# Side-chain replacements in a minibinder against a Campylobacter DUF411 domain protein

The target is a DUF411 domain protein from Campylobacter.

Target sequence: MKIISLLSAAAIFSTMAFASNIEVYKSPECGCCGNWSKVMKSEGFNVVEYKTNEIMDVKRGAKVPGELSSCHTGLIDGYVIEGHVPADEVKRLLSQKPKDIIGISTPAMPLGSPGMEQDGIEDTYDVIAFYKDGSQKVWATYKGAKKIK

Starting binder sequence: DKMLREMEEQLLNMEKQISKYYEEGIKGAKNEEERKIAIEVLKLMKSMYKGFAKLYEKLLKIRLKKKKKKNQ

Co-folded model of the target and the binder:
Amino acid sequence: MKIISLLSAAAIFSTMAFASNIEVYKSPECGCCGNWSKVMKSEGFNVVEYKTNEIMDVKRGAKVPGELSSCHTGLIDGYVIEGHVPADEVKRLLSQKPKDIIGISTPAMPLGSPGMEQDGIEDTYDVIAFYKDGSQKVWATYKGAKKIK
Amino acid sequence: DKMLREMEEQLLNMEKQISKYYEEGIKGAKNEEERKIAIEVLKLMKSMYKGFAKLYEKLLKIRLKKKKKKNQ
């Protein structure tokens, strides 16, 4: 149904009055996307998953820059959460409520990020904020599950 | 633009392959040797993805620059 993007925005807006849901759009066969959803649920978020073969349309509609793309796209409170973003950074974004940020992204699928955990292996990666004016800035830096900046 | 759309589809396909390989190759490894090999393969796959994404971004910028000149 083509009303999902509008209803998703409306649904996010509606739940801001009572509770917020993360709406996660993923390809049907993305296992690591489901792992991320489980991590977010354990951190206190309500998560609703939508399986779609048109994930690139979702990313374009959400204005996710191609170089910041990951395996799934989350929407919460009017913000875009692209990929395996650590829960604390989602919480910080929602607490700060910045008006100039479209969203934050953990590009690709870093090993050790939420939902990509692997014993003994921890990538160092940035979480990148992308802005309405087209600029990008480092939002946080992690090694695996540990914030280092 | 047909080329850019094809590159977008390839980015999606690479994402699907990386996710599948993480689940099947690393988490499904039968022993430590297989796991070590799978990790190196996944590192290569991620590096290739990053390179392709950078190329896509460069070509998109070139296309937008041509569009801007045409509209002037």

No experiment stands behind the structures or binding outcomes described here; all are predictions.

## Trial 1: E8→R and K16→R

The likely effect of E8→R and K16→R, both in binder helix 1, is that binding gets weaker. The replacements add positive charge, but neither design can be placed reliably on the target, so contacts cannot explain the result. The starting design remains the template, the best design so far, on which the next trial is built.

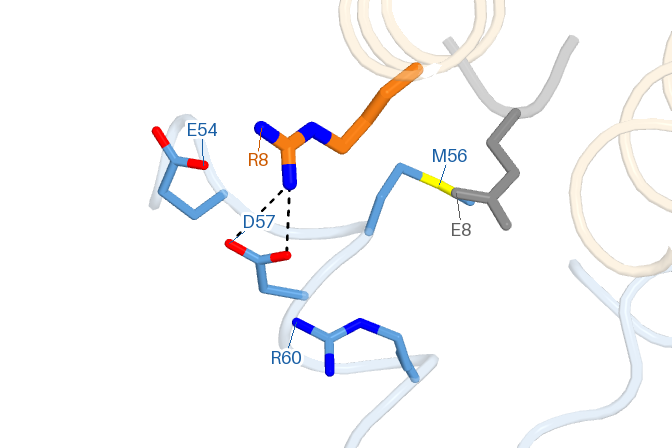
E8→R with target E54, M56, D57 and R60, showing the old side chain in gray, the new one in orange and target residues in blue. Here and below, any dashes link polar atoms that lie close in one sampled model; some don't hold up in repeat predictions, and the text doesn't count them.

## Trial 2: E8→W and S19→F

With E8→W and S19→F in place, the binder appears to underperform the template. Large aromatic side chains on helix 1 still yield no well-defined binding mode, leaving the decline unexplained. Neither is kept.

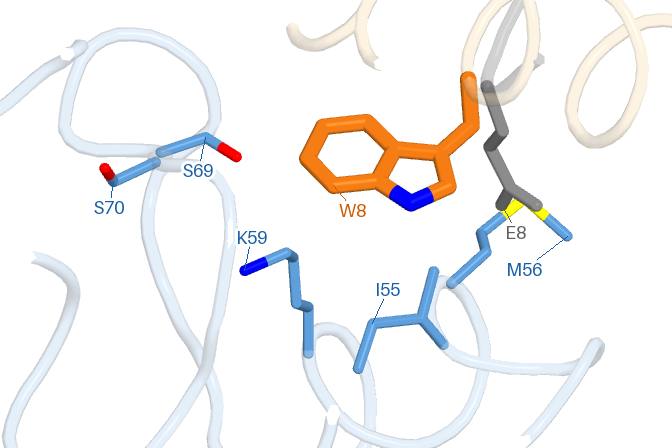
E8→W with target I55, M56 and K59, the old binder superposed on the new pose.

## Trial 3: E15→N and K16→M

With E15→N and K16→M, the binder is predicted to bind the target far more avidly. It now adopts a well-defined position. On helix 1, N15 hydrogen-bonds to the backbone of target S69 and rests against target S70 and M109, while M16 contacts target C71.

A neutral amide can donate a hydrogen bond where glutamate cannot, and methionine offers cysteine a nonpolar neighbor. This patch plausibly disfavors buried charge, although the share of each replacement is unknown. Both enter the template.

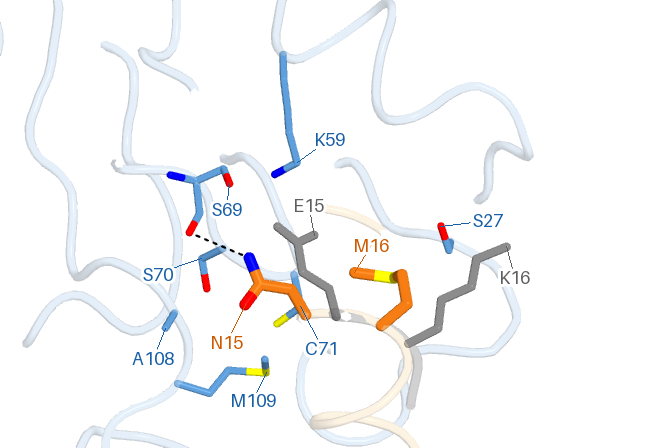
E15→N and K16→M with target S69, S70, C71 and M109.

## Trial 4: S19→F and E57→H

The expected effect of S19→F and E57→H is that binding gets weaker. In helix 1, S19 touches target M109, whereas F19 also reaches target G31, C32 and M116. In helix 2, H57 trades a like-charge approach to target E67 for a hydrogen bond.

Binder N15 and Y22 gain packing, but binder E23 leaves target G31, and binder K46 loses its hydrogen bond to the target M109 backbone. The ring may shift how the binder sits, offsetting the local gains. The template is unchanged.

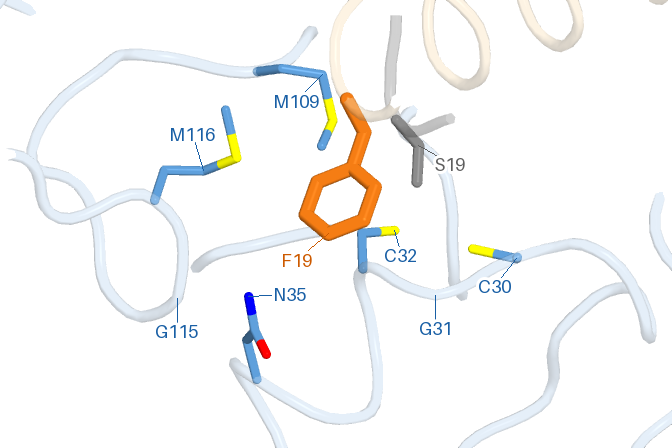
S19→F with target G31, C32, M109 and M116.

## Trial 5: M16→Y and S19→N

With M16→Y and S19→N in helix 1, the binder appears to fall short of the template. Binder N19 and E23 gain hydrogen bonds to the backbone of target C32. However, Y16 gives up the methionine's contact with target C71 without finding a lasting partner, and binder N15 loses target M109. A rigid ring may fit here less well than a flexible chain. Both replacements are dropped.

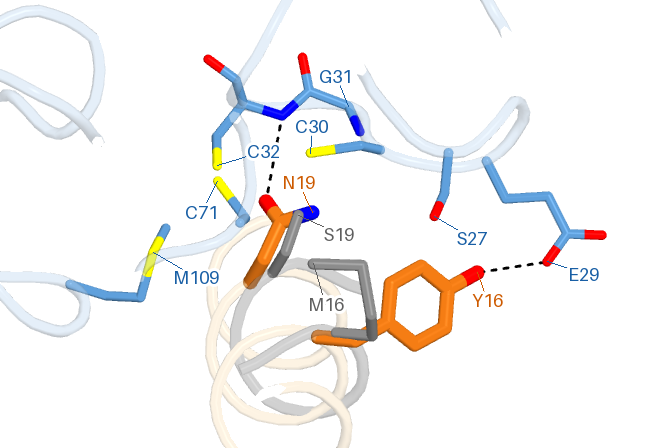
M16→Y and S19→N with target C30, C32, C71 and M109.

## Trial 6: K27→A and Y56→S

With K27→A and Y56→S, the modelled binder holds the target much less avidly. K27 in helix 1 only grazes target Q118, while Y56 in helix 2 lies against target G66 and E67. Neither small successor maintains a contact. Glycine leaves the target backbone open to a flat ring, so losing the tyrosine is the likelier cause, though it is not tested alone. The template stands.

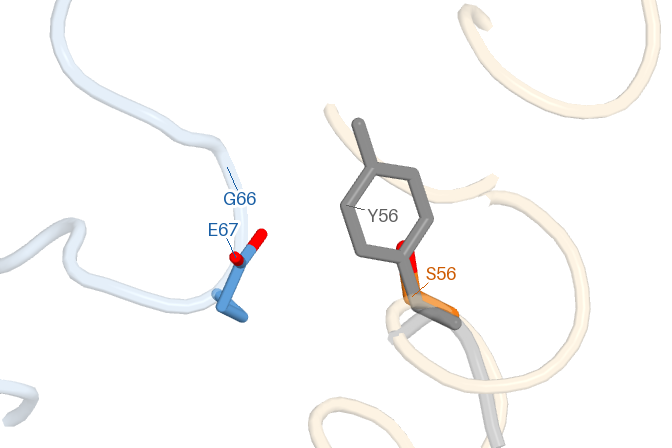
Y56→S with target G66 and E67.

## Trial 7: Y22→V and Y56→T

The predicted effect of Y22→V and Y56→T is that binding gets much weaker. In the template, Y22 in helix 1 lies against target L111 and M116 and hydrogen-bonds to the backbone of target E117, while Y56 covers target G66 and E67. The variant has no dependable placement and is discarded. Short, branched side chains probably cannot supply the reach and surface of these rings.

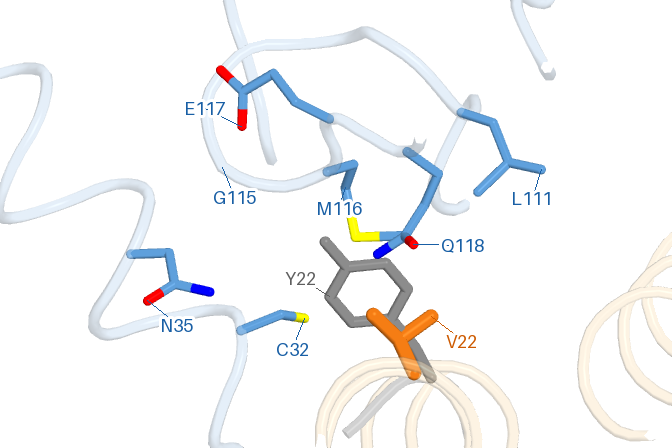
Y22→V with target L111, M116 and E117.

## Trial 8: N15→Y and I39→L

With N15→Y and I39→L in place, the binder appears to underperform the template by a wide margin. N15 in helix 1 bonds to the target S69 backbone, and I39 in helix 2 touches target I121. After replacement, the binder's position becomes uncertain. Added bulk at position 15 is the more drastic change, but the altered branching at 39 may also matter. Neither is retained.

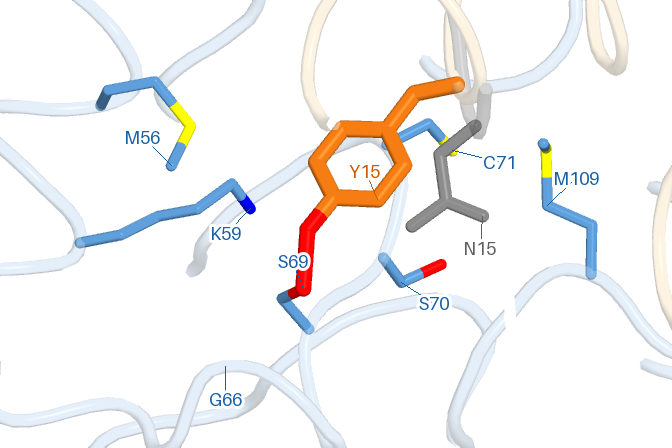
N15→Y with target S69, S70, C71 and M109.

## Trial 9: E8→I and E9→V

With E8→I and E9→V, the binder is expected to bind far less avidly. Both glutamates, early in helix 1, form salt bridges with target R60. Hydrocarbon side chains cannot pair with that charge, and no reliable complex emerges, suggesting that the acidic pair helps anchor this end of the helix. The glutamates stay.

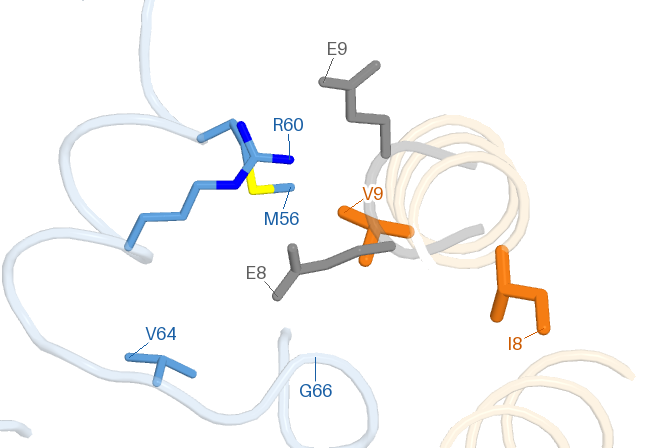
E8→I and E9→V with target M56 and R60, the variant superposed on the earlier design's pose.

## Trial 10: N15→Y and L42→F

The computed effect of N15→Y and L42→F is that binding gets much weaker. Y15 keeps the hydrogen bond to the target S69 backbone and extends its packing to target S69, C71 and A108. In helix 2, F42 retains the leucine's contact with target L111 and adds target M116.

Elsewhere, binder E9 loses its salt bridge to target R60, and binder S19 and K46 lose their contacts with target M109. The larger rings may wedge other parts of the interface apart. The template is kept.

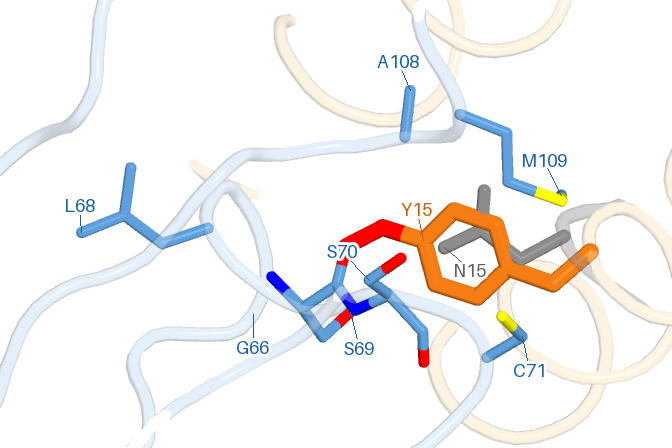
N15→Y with target S69, S70, C71, A108 and M109.

## Trial 11: Y49→F and E57→A

With Y49→F and E57→A in helix 2, the binder is predicted to outbind the template by a wide margin. F49 stays against target A108 but lacks the hydroxyl that bonded to the target S69 backbone. A57 still touches target E67, without placing a negative charge beside it. Binder S19 and K46 lose their contacts with target M109, so these seem dispensable.

Relief of repulsion is a plausible explanation, and the hydroxyl may have cost more to bury than its bond returned. Neither is isolated, and removing E57 alongside S19→F in trial 4 brings no net gain. Both replacements join the template.

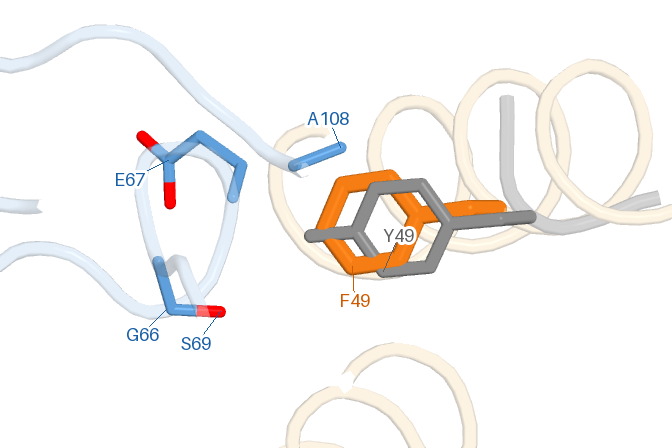
Y49→F with target G66, E67, S69 and A108.

## Trial 12: S19→Y and R35→S

With S19→Y and R35→S, the binder is predicted to bind less avidly. In this template, S19 hydrogen-bonds to the target C32 backbone. Y19 bonds to the backbones of target G31 and C32 and spreads over target C30–C32 and M109, but binder E23 loses target G31 and N35. In helix 2, S35 only brushes target Q118, against which R35 rested.

As in trial 4, a ring at position 19 accompanies lost E23 contacts, suggesting competition for space. The variant is set aside.

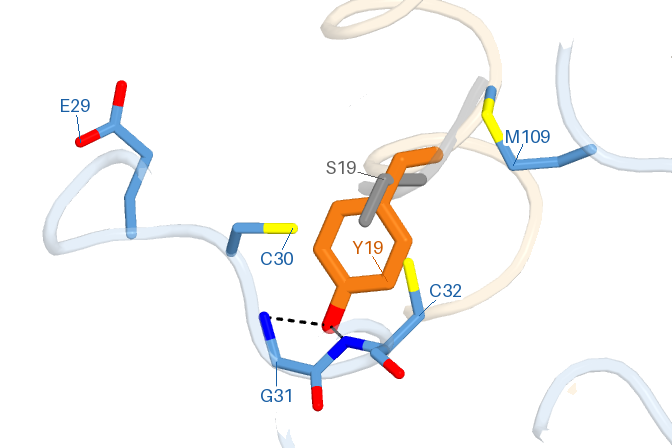
S19→Y with target C30, G31, C32 and M109.

## Trial 13: L11→N and K46→R

The expected effect of L11→N and K46→R is that binding gets much weaker. In helix 1, N11 exchanges the leucine's packing against target G66 for a hydrogen bond to its backbone. In helix 2, R46 preserves the lysine's salt bridge with target D123 and adds contacts with target A108 and P110.

Binder M16, S19 and Y22 gain packing, but binder E8 leaves target M56 and binder E9 loses its bridge to target R60. A polar residue at 11 may unsettle the start of helix 1. Neither replacement is adopted.

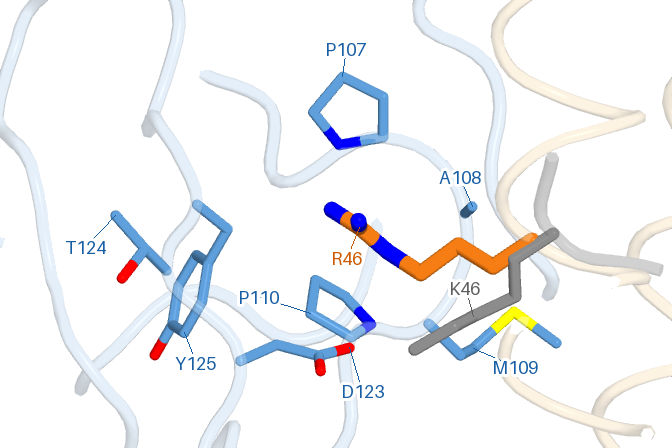
K46→R with target A108, P110 and D123.

## Trial 14: L11→N and Y22→S

With L11→N and Y22→S in place, the binder appears to fall far below the template. The replacements remove the helix 1 side chains that cover target G66, L111 and M116, and the binding mode becomes uncertain. Lost nonpolar surface would fit trials 7 and 13 as well. The template is unchanged.

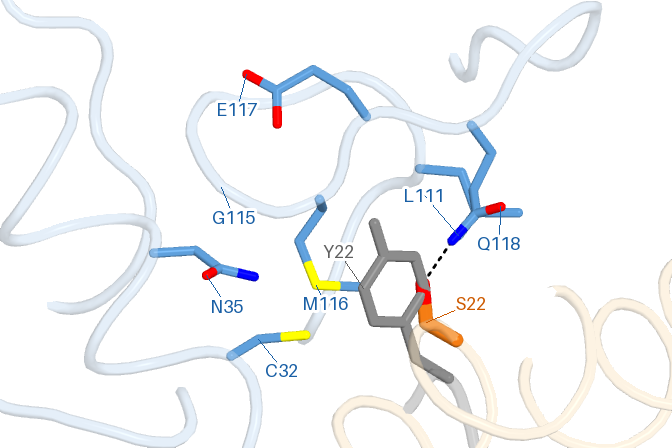
Y22→S with target L111, M116 and E117.

## Trial 15: K43→R and L60→K

With K43→R and L60→K, the modelled binder engages the target more avidly. Neither original helix 2 residue has a persistent partner. R43 now forms a salt bridge with target D123 and K60 with target E67, while binder K46 settles against target P110. Previously idle positions thus complement the target's acidic groups, which probably explains the gain. Both replacements are carried forward.

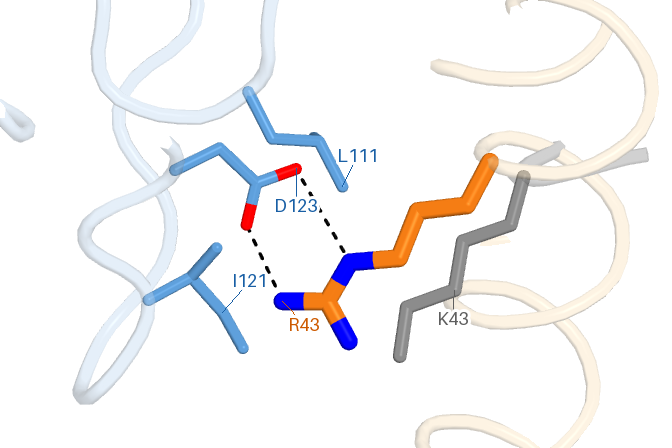
K43→R with target L111, I121 and D123.

## Trial 16: E8→Y and N15→A

The predicted effect of E8→Y and N15→A is that binding gets much weaker. Y8 keeps target M56, reaches target V64–G66 and bonds to the V64 backbone, but the salt bridges from binder positions 8 and 9 to target R60 disappear. A15 retains only target S70, losing target M109 and the hydrogen bonds to target S69. Binder K46 also leaves target P110. The new packing apparently cannot repay the lost polar pairings, and the template stands.

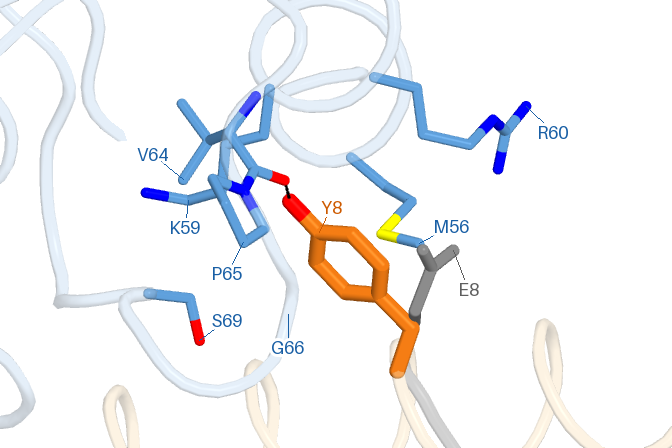
E8→Y with target M56, R60, V64, P65 and G66.

## The final design and what the predictions favor

The best design comes from trial 15 and carries E15→N, K16→M, K43→R, Y49→F, E57→A and L60→K. It is predicted to bind far better than the starting design, with a well-defined interface.

Final binder sequence: DKMLREMEEQLLNMNMQISKYYEEGIKGAKNEEERKIAIEVLRLMKSMFKGFAKLYAKLKKIRLKKKKKKNQ

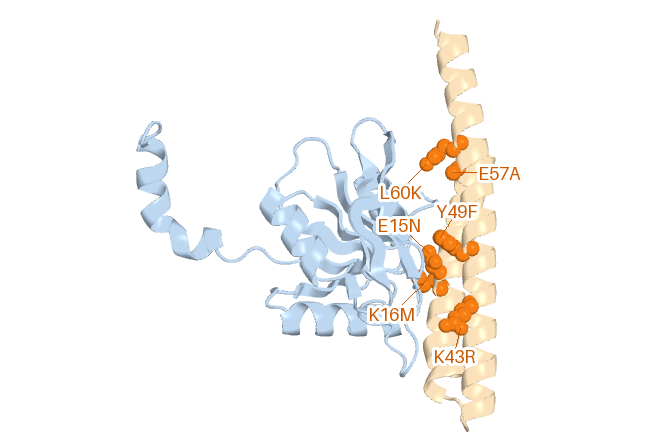
The final complex, with the target in pale blue, the binder in pale orange and side chains that differ from the start as orange spheres.

Because replacements come in pairs, preferences at single positions are inferences. On binder helix 1, the predictions favor acidic residues at 8 and 9 facing target R60, and leucine at 11 against target G66. They favor a compact amide at 15 bonding to target S69, a flexible nonpolar chain at 16 beside target C71, a small residue at 19, and tyrosine at 22 over target L111 and M116.

On helix 2, they favor phenylalanine at 49 against target A108 and an aromatic ring at 56 over target G66 and E67. A small neutral residue at 57 and a basic one at 60 suit target E67, while arginine at 43 suits target D123.

The changes to avoid are rings at binder positions 15, 16 or 19, a polar residue at 11, shortened side chains at 22 or 56, loss of the acids facing target R60, and negative charge beside target E67. Extra local contacts are no sign of better predicted binding when they displace these anchors.